# Side-chain replacements in a minibinder for an HTH cro/C1-type protein

Our target is an HTH cro/C1-type domain-containing protein from Hyphomicrobiales.

Target sequence: MCLSSAQCRAARALLAWSQDDLSSASKVAKATIANFEAGKRSPYERTLQDMKHALEGAGVVFIPENGGGAGVRLAKRADASIDTNETETVQYEEYLENDAPPGAGG

Starting binder sequence: SRVIIPPHVLLRIKFRLRVRLERGEREPDVRAIVADALRAGGIDDERAIRKLERIWQRVVERVRAGASPEEALERVMRIIRRQ

Co-folded model of the target and the binder:
């Protein structure tokens, strides 16, 4: 099933991504994305697959048309968190300097 | 306090920074990239912006020292997502 222009717009909205963000993630030219979303041109199937792959990599799940219309949702993924306490900032820098992943030691 | 950052917000930072670094930009505006991504994701917290700016700035430093942009970016992604 090919990515539709409406699905593409909805997926970007779920991610709070601009067309530039999708362009950066998929390596598809922004003009191509803009023309596709405006309904002016349909890119080659490979280009649509590149865009879809980037959106799926960011956590979008595409719902096929099954009587209820085609849709999109976010996959349930573990969020990251950071501690804004200033004493904890040193911890991230220390991990980066030591070349060890944070989970390796504990 | 802890600030929750969805994966797609982190990916936005990564991809925007990747484009700049792959084009050879020596001092990309990391603060602008981080701040824009967080605020678009609904996170308006100056301490989170400053902390992520410091973390992502290390990617720029490593690339200037010869690391590949992709490797340096993925390392930071792994570190942040494990916290």
């Amino acid at each position: 099933m090919c990515l539709s222009s409406a699905q593409c717009r909805a997926a970007r909205a779920l991610l709070a991504w601009s067309q530039d963000d999708l362009s950066s993630a998929s390596k598809v030219a922004k003009a191509t994305i803009a023309n596709f979303e405006a309904g002016k041109r349909s890119p080659y199937e490979r280009t649509l697959q590149d865009m879809k792959h980037a959106l799926e990599g960011a956590g979008v799940v595409f719902i096929p048309e099954n009587g209820g219309g085609a849709g999109v949702r976010l996959a349930k993924r573990a969020d990251a968190s950071i501690d804004t306490n200033e004493t904890e900032t040193v911890q991230y820098e220390e991990y980066l300097e030591n070349d060890a992943p944070p989970g390796a030691g504990g | 306090s802890r600030v929750i950052i969805p994966p797609h917000v982190l990916l936005r930072i990564k991809f925007r920074l990747r484009v700049r670094l792959e084009r050879g930009e020596r001092e990309p505006d990391v603060r602008a990239i981080v701040a824009d991504a967080l605020r678009a994701g609904g996170i308006d917290d100056e301490r989170a912006i400053r902390k992520l700016e410091r973390i992502w700035q290390r990617v720029v430093e490593r690339v200037r020292a010869g690391a590949s942009p992709e490797e340096a970016l993925e390392r930071v992604m792994r570190i942040i997502r494990r916290q």

All structures and binding changes here are computed, not measured, and reflect how a model rates each variant's predicted interface.

## I4F/R16L

We begin with I4F/R16L in the binder, and predicted affinity is far lower. Originally, I4 on the binder's strand rests against target D79, while R16 in its first helix forms a salt bridge with target D21. Leucine cannot supply that charge, which may matter, but the model cannot place this design reliably. The start remains the running best.

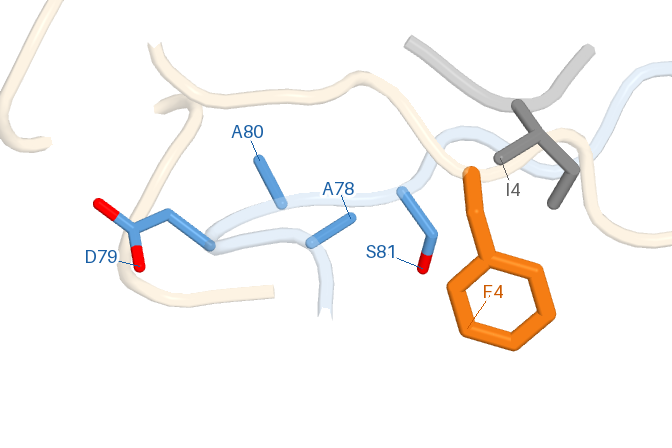
I4F beside target A78, D79, A80 and S81, with the old side chain gray, the new one orange and target residues blue. Only one of the repeated predictions is pictured each time, with dashes for its possible hydrogen bonds; the description keeps to bonds found in a majority of the models.

## R12K/Q83L

With R12K/Q83L, predicted affinity is higher. In the first helix, lysine does what arginine did: it hydrogen-bonds to the backbone of target A16, lies against W17 and pairs with D21. At the binder's tail, leucine touches target Y92, as glutamine did. These contacts leave the gain unexplained, but both replacements go forward.

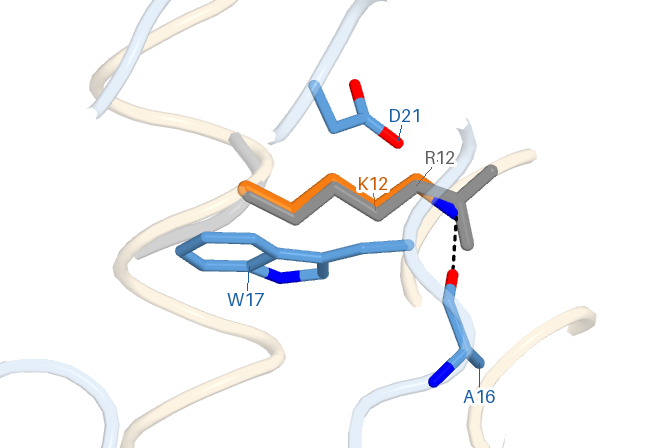
R12K with target A16, W17 and D21.

## I4M/R16Y

Next, I4M/R16Y lowers predicted affinity. Methionine keeps the contact with target S81 and trades D79 for A78. Tyrosine still reaches target D21 but cannot form a salt bridge, a loss that may outweigh the hydrogen bonds gained elsewhere. We keep neither replacement.

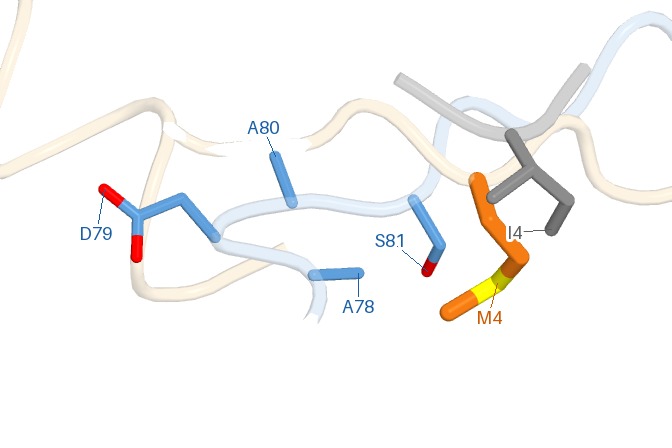
I4M alongside target A78, D79, A80 and S81.

## V19S/K51Y

V19S/K51Y leaves predicted affinity about the same. Either residue at binder position 19 only grazes target S24. In the third helix, tyrosine preserves lysine's contacts with target I82, T89 and Y92 but loses its hydrogen bond to the D83 backbone. New interactions, including a salt bridge from binder E22 to target K27, may compensate. The running best stands.

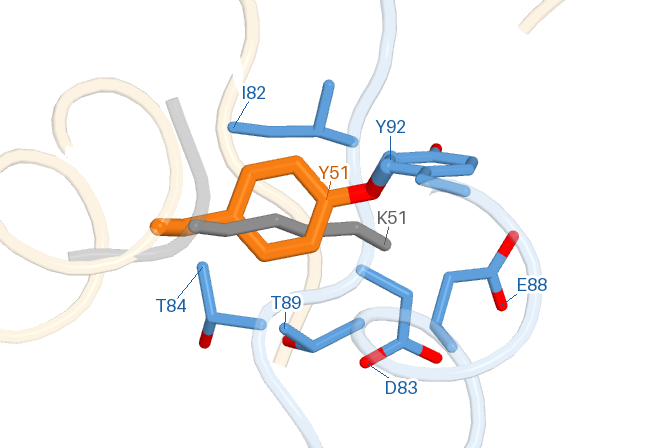
K51Y among target I82, D83, T84, E88, T89 and Y92.

## S1N/R62V

Predicted affinity is far lower for S1N/R62V. In the running best, which we keep, S1 hydrogen-bonds to target T84, and R62 in the third helix pairs with target D99. Valine cannot make that salt bridge, but the new complex is too uncertain to tell us what gives way.

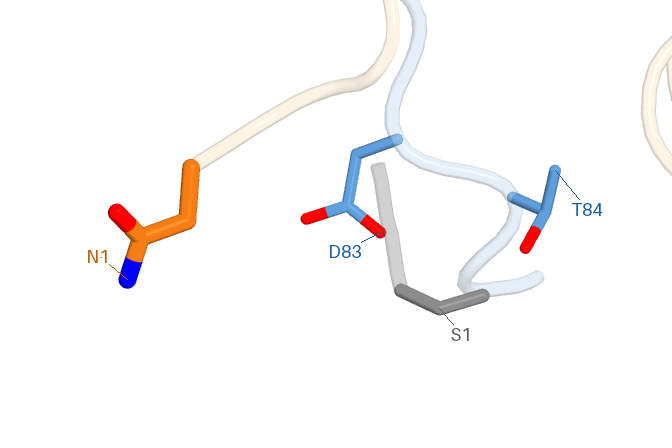
S1N, laid onto the earlier design's pose, near target D83 and T84.

## P7L/L83Q

For P7L/L83Q, predicted affinity is far higher. At the start of the first helix, leucine contacts target A78, where proline touched D79. The restored glutamine at the tail leaves target Y92 and just brushes S81. Elsewhere, binder L11 gains target W17, and binder I79 gains target Y92. Better hydrophobic seating is a plausible reason, though we cannot credit either replacement alone. The running best now carries P7L/R12K.

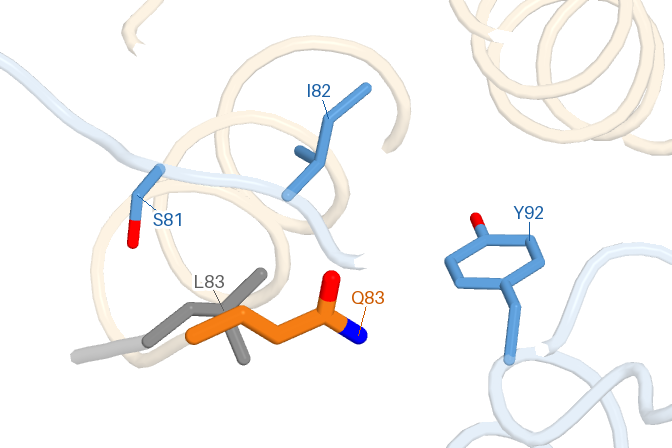
L83Q with target S81, I82 and Y92.

## S1Q/K12R

S1Q/K12R gives much lower predicted affinity. Glutamine retains the backbone hydrogen bonds to target T84. Arginine keeps target A16 and W17 and makes a salt bridge with D21, which lysine now merely touches. The contacts do not explain the drop, and we see that an added salt bridge guarantees nothing. Both replacements are set aside.

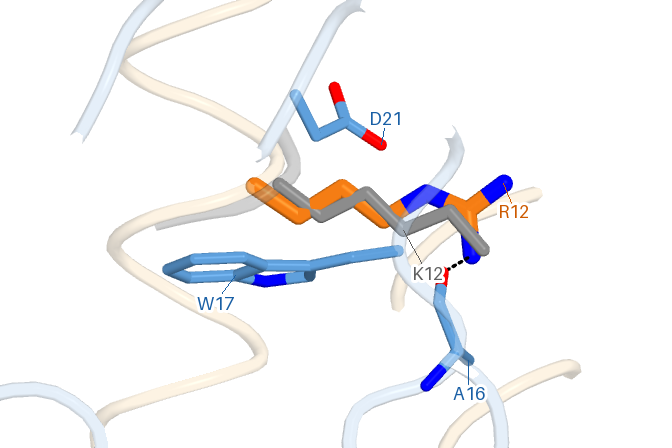
K12R beside target A16, W17 and D21.

## I4V/I5R

Now take I4V/I5R: predicted affinity is far lower, so the running best stays. Binder I4 normally touches target D79 and S81, while I5 pairs its backbone with target A80 and lies against I82. No dependable arrangement emerges for the new design, but a charged arginine may be a poor neighbor for that hydrophobic target residue.

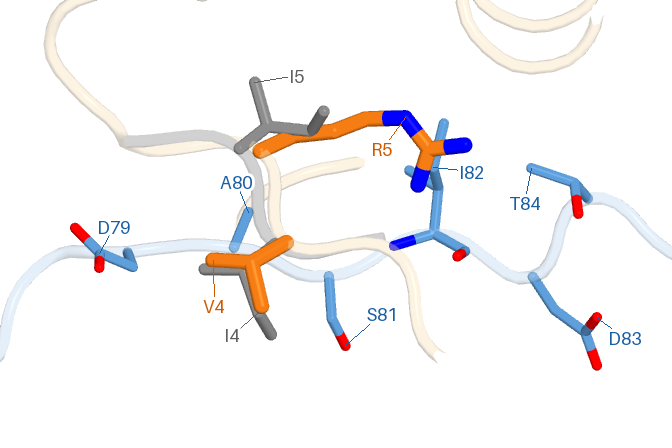
I4V/I5R, laid onto the earlier design's pose, with target D79, A80, S81, I82, D83 and T84.

## I4N/K12W

With I4N/K12W, predicted affinity falls far below the running best, and we keep neither replacement. Asparagine puts a polar group where isoleucine met target D79 and S81. Tryptophan puts a bulky, neutral ring where lysine met target A16, W17 and D21. Either could disturb the fit, but the model offers no trustworthy complex to inspect.

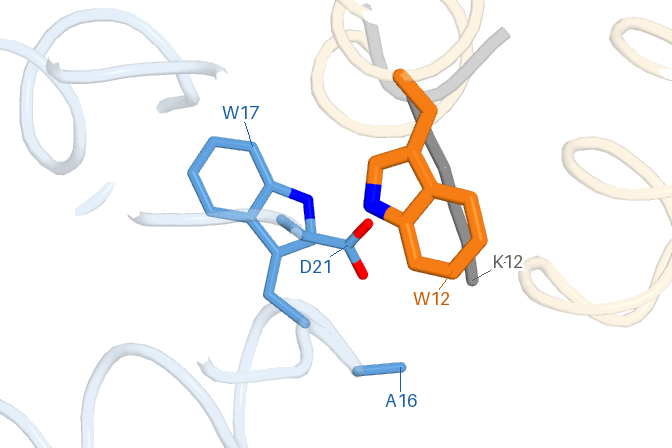
K12W near target A16, W17 and D21.

## F15L/A48I

Predicted affinity is essentially unchanged by F15L/A48I. In the first helix, leucine covers the same target residues as phenylalanine, W17, S24 and A25, suggesting that the ring is dispensable. In the third helix, isoleucine meets target T84 more fully than alanine did, while binder L52 loses target I82. This design is not carried forward.

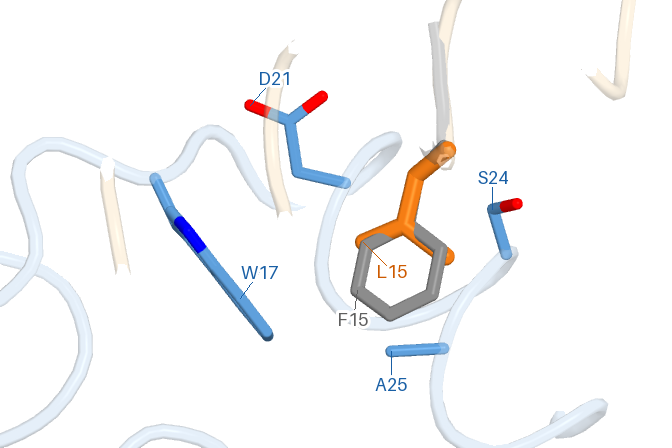
F15L with target W17, D21, S24 and A25.

## S1Q/H8R

The S1Q/H8R design has lower predicted affinity. Glutamine keeps the backbone bonds to target T84 and adds one to D83. Arginine, like histidine at this first-helix position, touches target L15 and hydrogen-bonds through its backbone to W17. The cost may lie nearby, where binder I4 loses target S81 and binder L7 loses target A78. The running best holds.

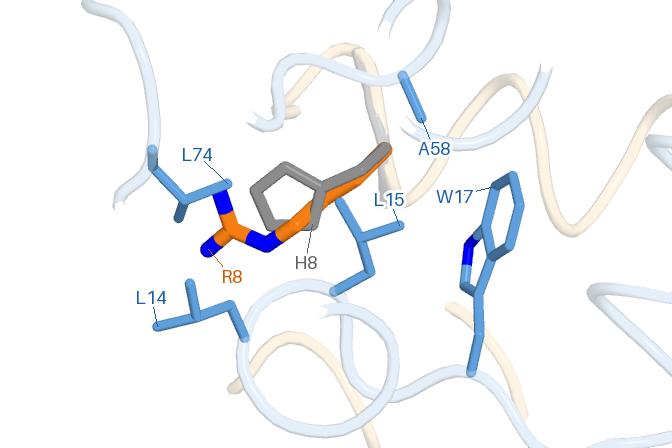
H8R among target L14, L15, W17, A58 and L74.

## L11Y/R54L

L11Y/R54L sends predicted affinity much lower. Binder L11, in the first helix, sits against target W17 and A58; tyrosine meets G57 and A58 instead, perhaps because it is too large to fit beside the tryptophan. In the third helix, leucine touches target T89, where arginine had no consistent partner. We cannot separate the two effects, and we drop both replacements.

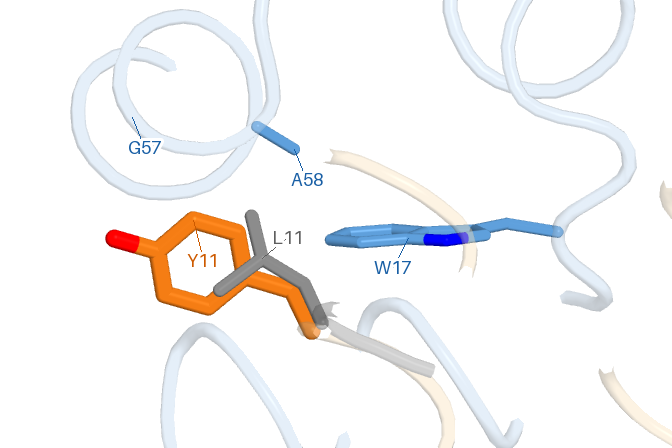
L11Y beside target W17, G57 and A58.

## S1Q/R16F

For S1Q/R16F, predicted affinity is far lower, and the running best is unchanged. The model finds no convincing placement, so we cannot tell whether the first residue still holds target T84. Phenylalanine cannot reproduce arginine's salt bridge to target D21, a plausible liability shared with the earlier leucine and tyrosine at binder position 16.

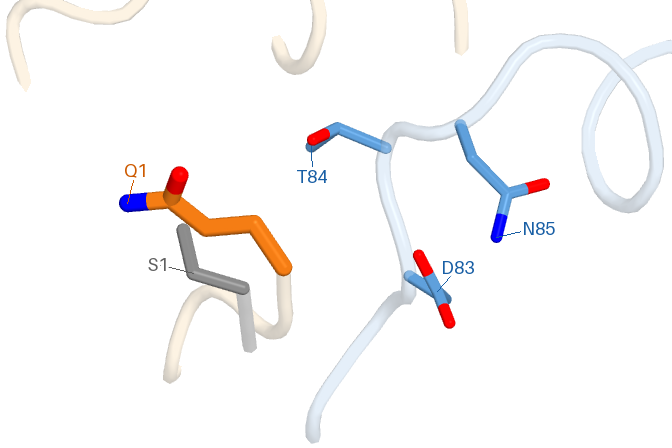
S1Q with target D83, T84 and N85.

## V3L/P6N

Predicted affinity comes out lower with V3L/P6N. Leucine keeps the strand's backbone pairing with target I82 and adds packing there, while asparagine in the following loop, like proline, hardly reaches the target. However, binder R2 loses its bond to the target S81 backbone, and binder L11 and R47 lose target W17 and T84, respectively. Those losses may outweigh the local gain. Neither replacement stays.

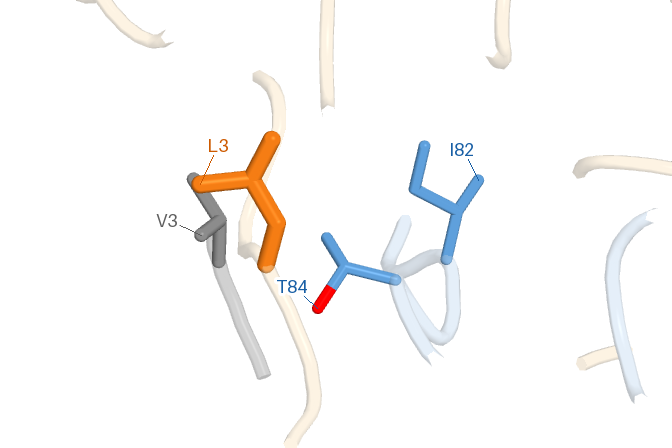
V3L near target I82 and T84.

## F15L/V59G

F15L/V59G brings higher predicted affinity and becomes the running best. Leucine again covers target W17, S24 and A25. Binder R18 gains a hydrogen bond to target S24, while binder K12 loses touch with target D21. Position 59, in the binder's third helix, has no lasting target contact before or after. Since F15L/A48I gains the same hydrogen bond without improving, glycine may help indirectly, though the contacts do not show how.

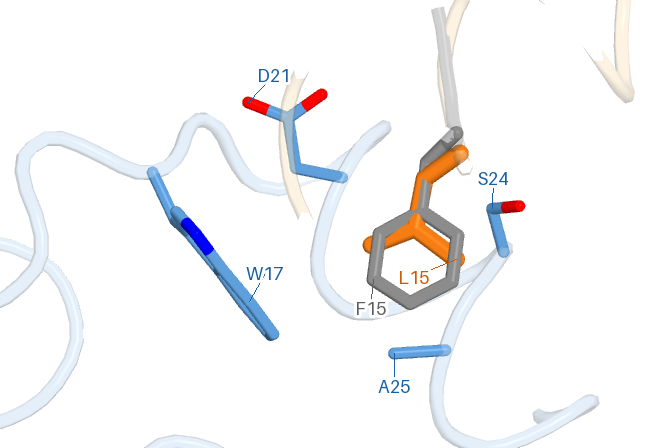
F15L alongside target W17, D21, S24 and A25.

## I5W/R54A

With I5W/R54A, predicted affinity is much lower. Tryptophan keeps target A80 and I82 and adds S81, but binder R2 loses target I82 and its salt bridges to D83 and E88. Alanine also gives up the contact with target T89 and the salt bridge to E93 that R54 makes in the running best. Crowding at the strand and lost charge pairing could both contribute. We keep neither replacement.

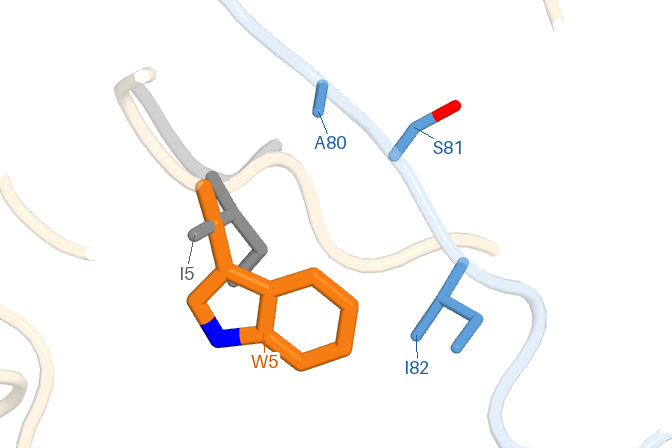
I5W with target A80, S81 and I82.

## S1Y/Q83V

S1Y/Q83V yields far lower predicted affinity and is set aside. Valine touches target Y92, as glutamine does. Tyrosine keeps the backbone bonds to target T84 and leans against it, but loses serine's side-chain hydrogen bond to T84 and the backbone bond to D83. A small polar residue may fit this end better.

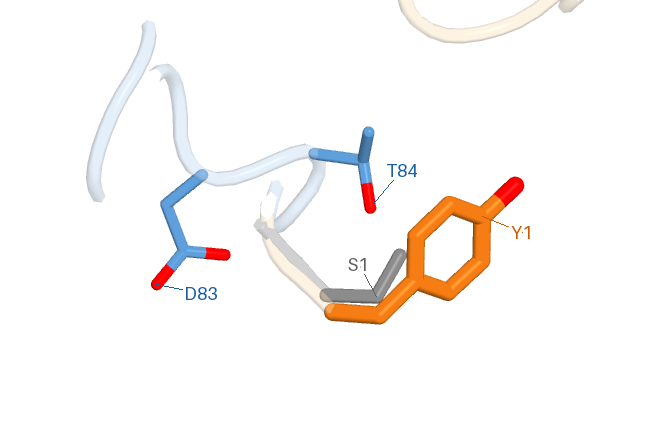
S1Y beside target D83 and T84.

## P7L/R12K/F15L/V59G

The overall best design carries P7L/R12K/F15L/V59G, and its predicted affinity is far higher than the start's.

Final sequence: SRVIIPLHVLLKIKLRLRVRLERGEREPDVRAIVADALRAGGIDDERAIRKLERIWQRGVERVRAGASPEEALERVMRIIRRQ

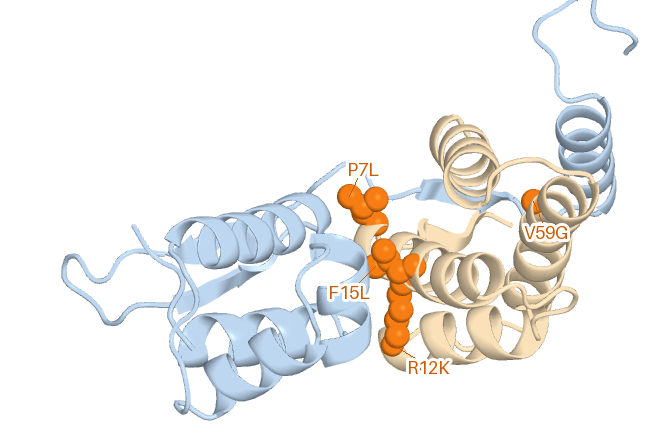
The whole final complex, with the target pale blue, the binder pale orange and the side chains that differ from the start as orange spheres.

So what does this target want? Because replacements come in pairs, our reading of each position is an inference. The predictions favor an opening binder strand paired with the target backbone at A80, I82 and T84, with a small serine at position 1, arginine at 2 and branched hydrophobic residues at 3 to 5.

In the binder's first helix, they favor leucine at 7, histidine at 8 and lysine at 12, with leucines at 11 and 15 against target W17 and arginine at 16 facing target D21. Farther along, hydrophobic binder residues I55 and I79 cover the target's Y92 and L96, while binder arginines 54, 58 and 75 meet the target's acidic E93, E97 and D99.

The predictions disfavor designs that enlarge binder position 1, replace I4, put charge or bulk at 5, place tyrosine at 11, or remove the positive charge at 16, 54 or 62.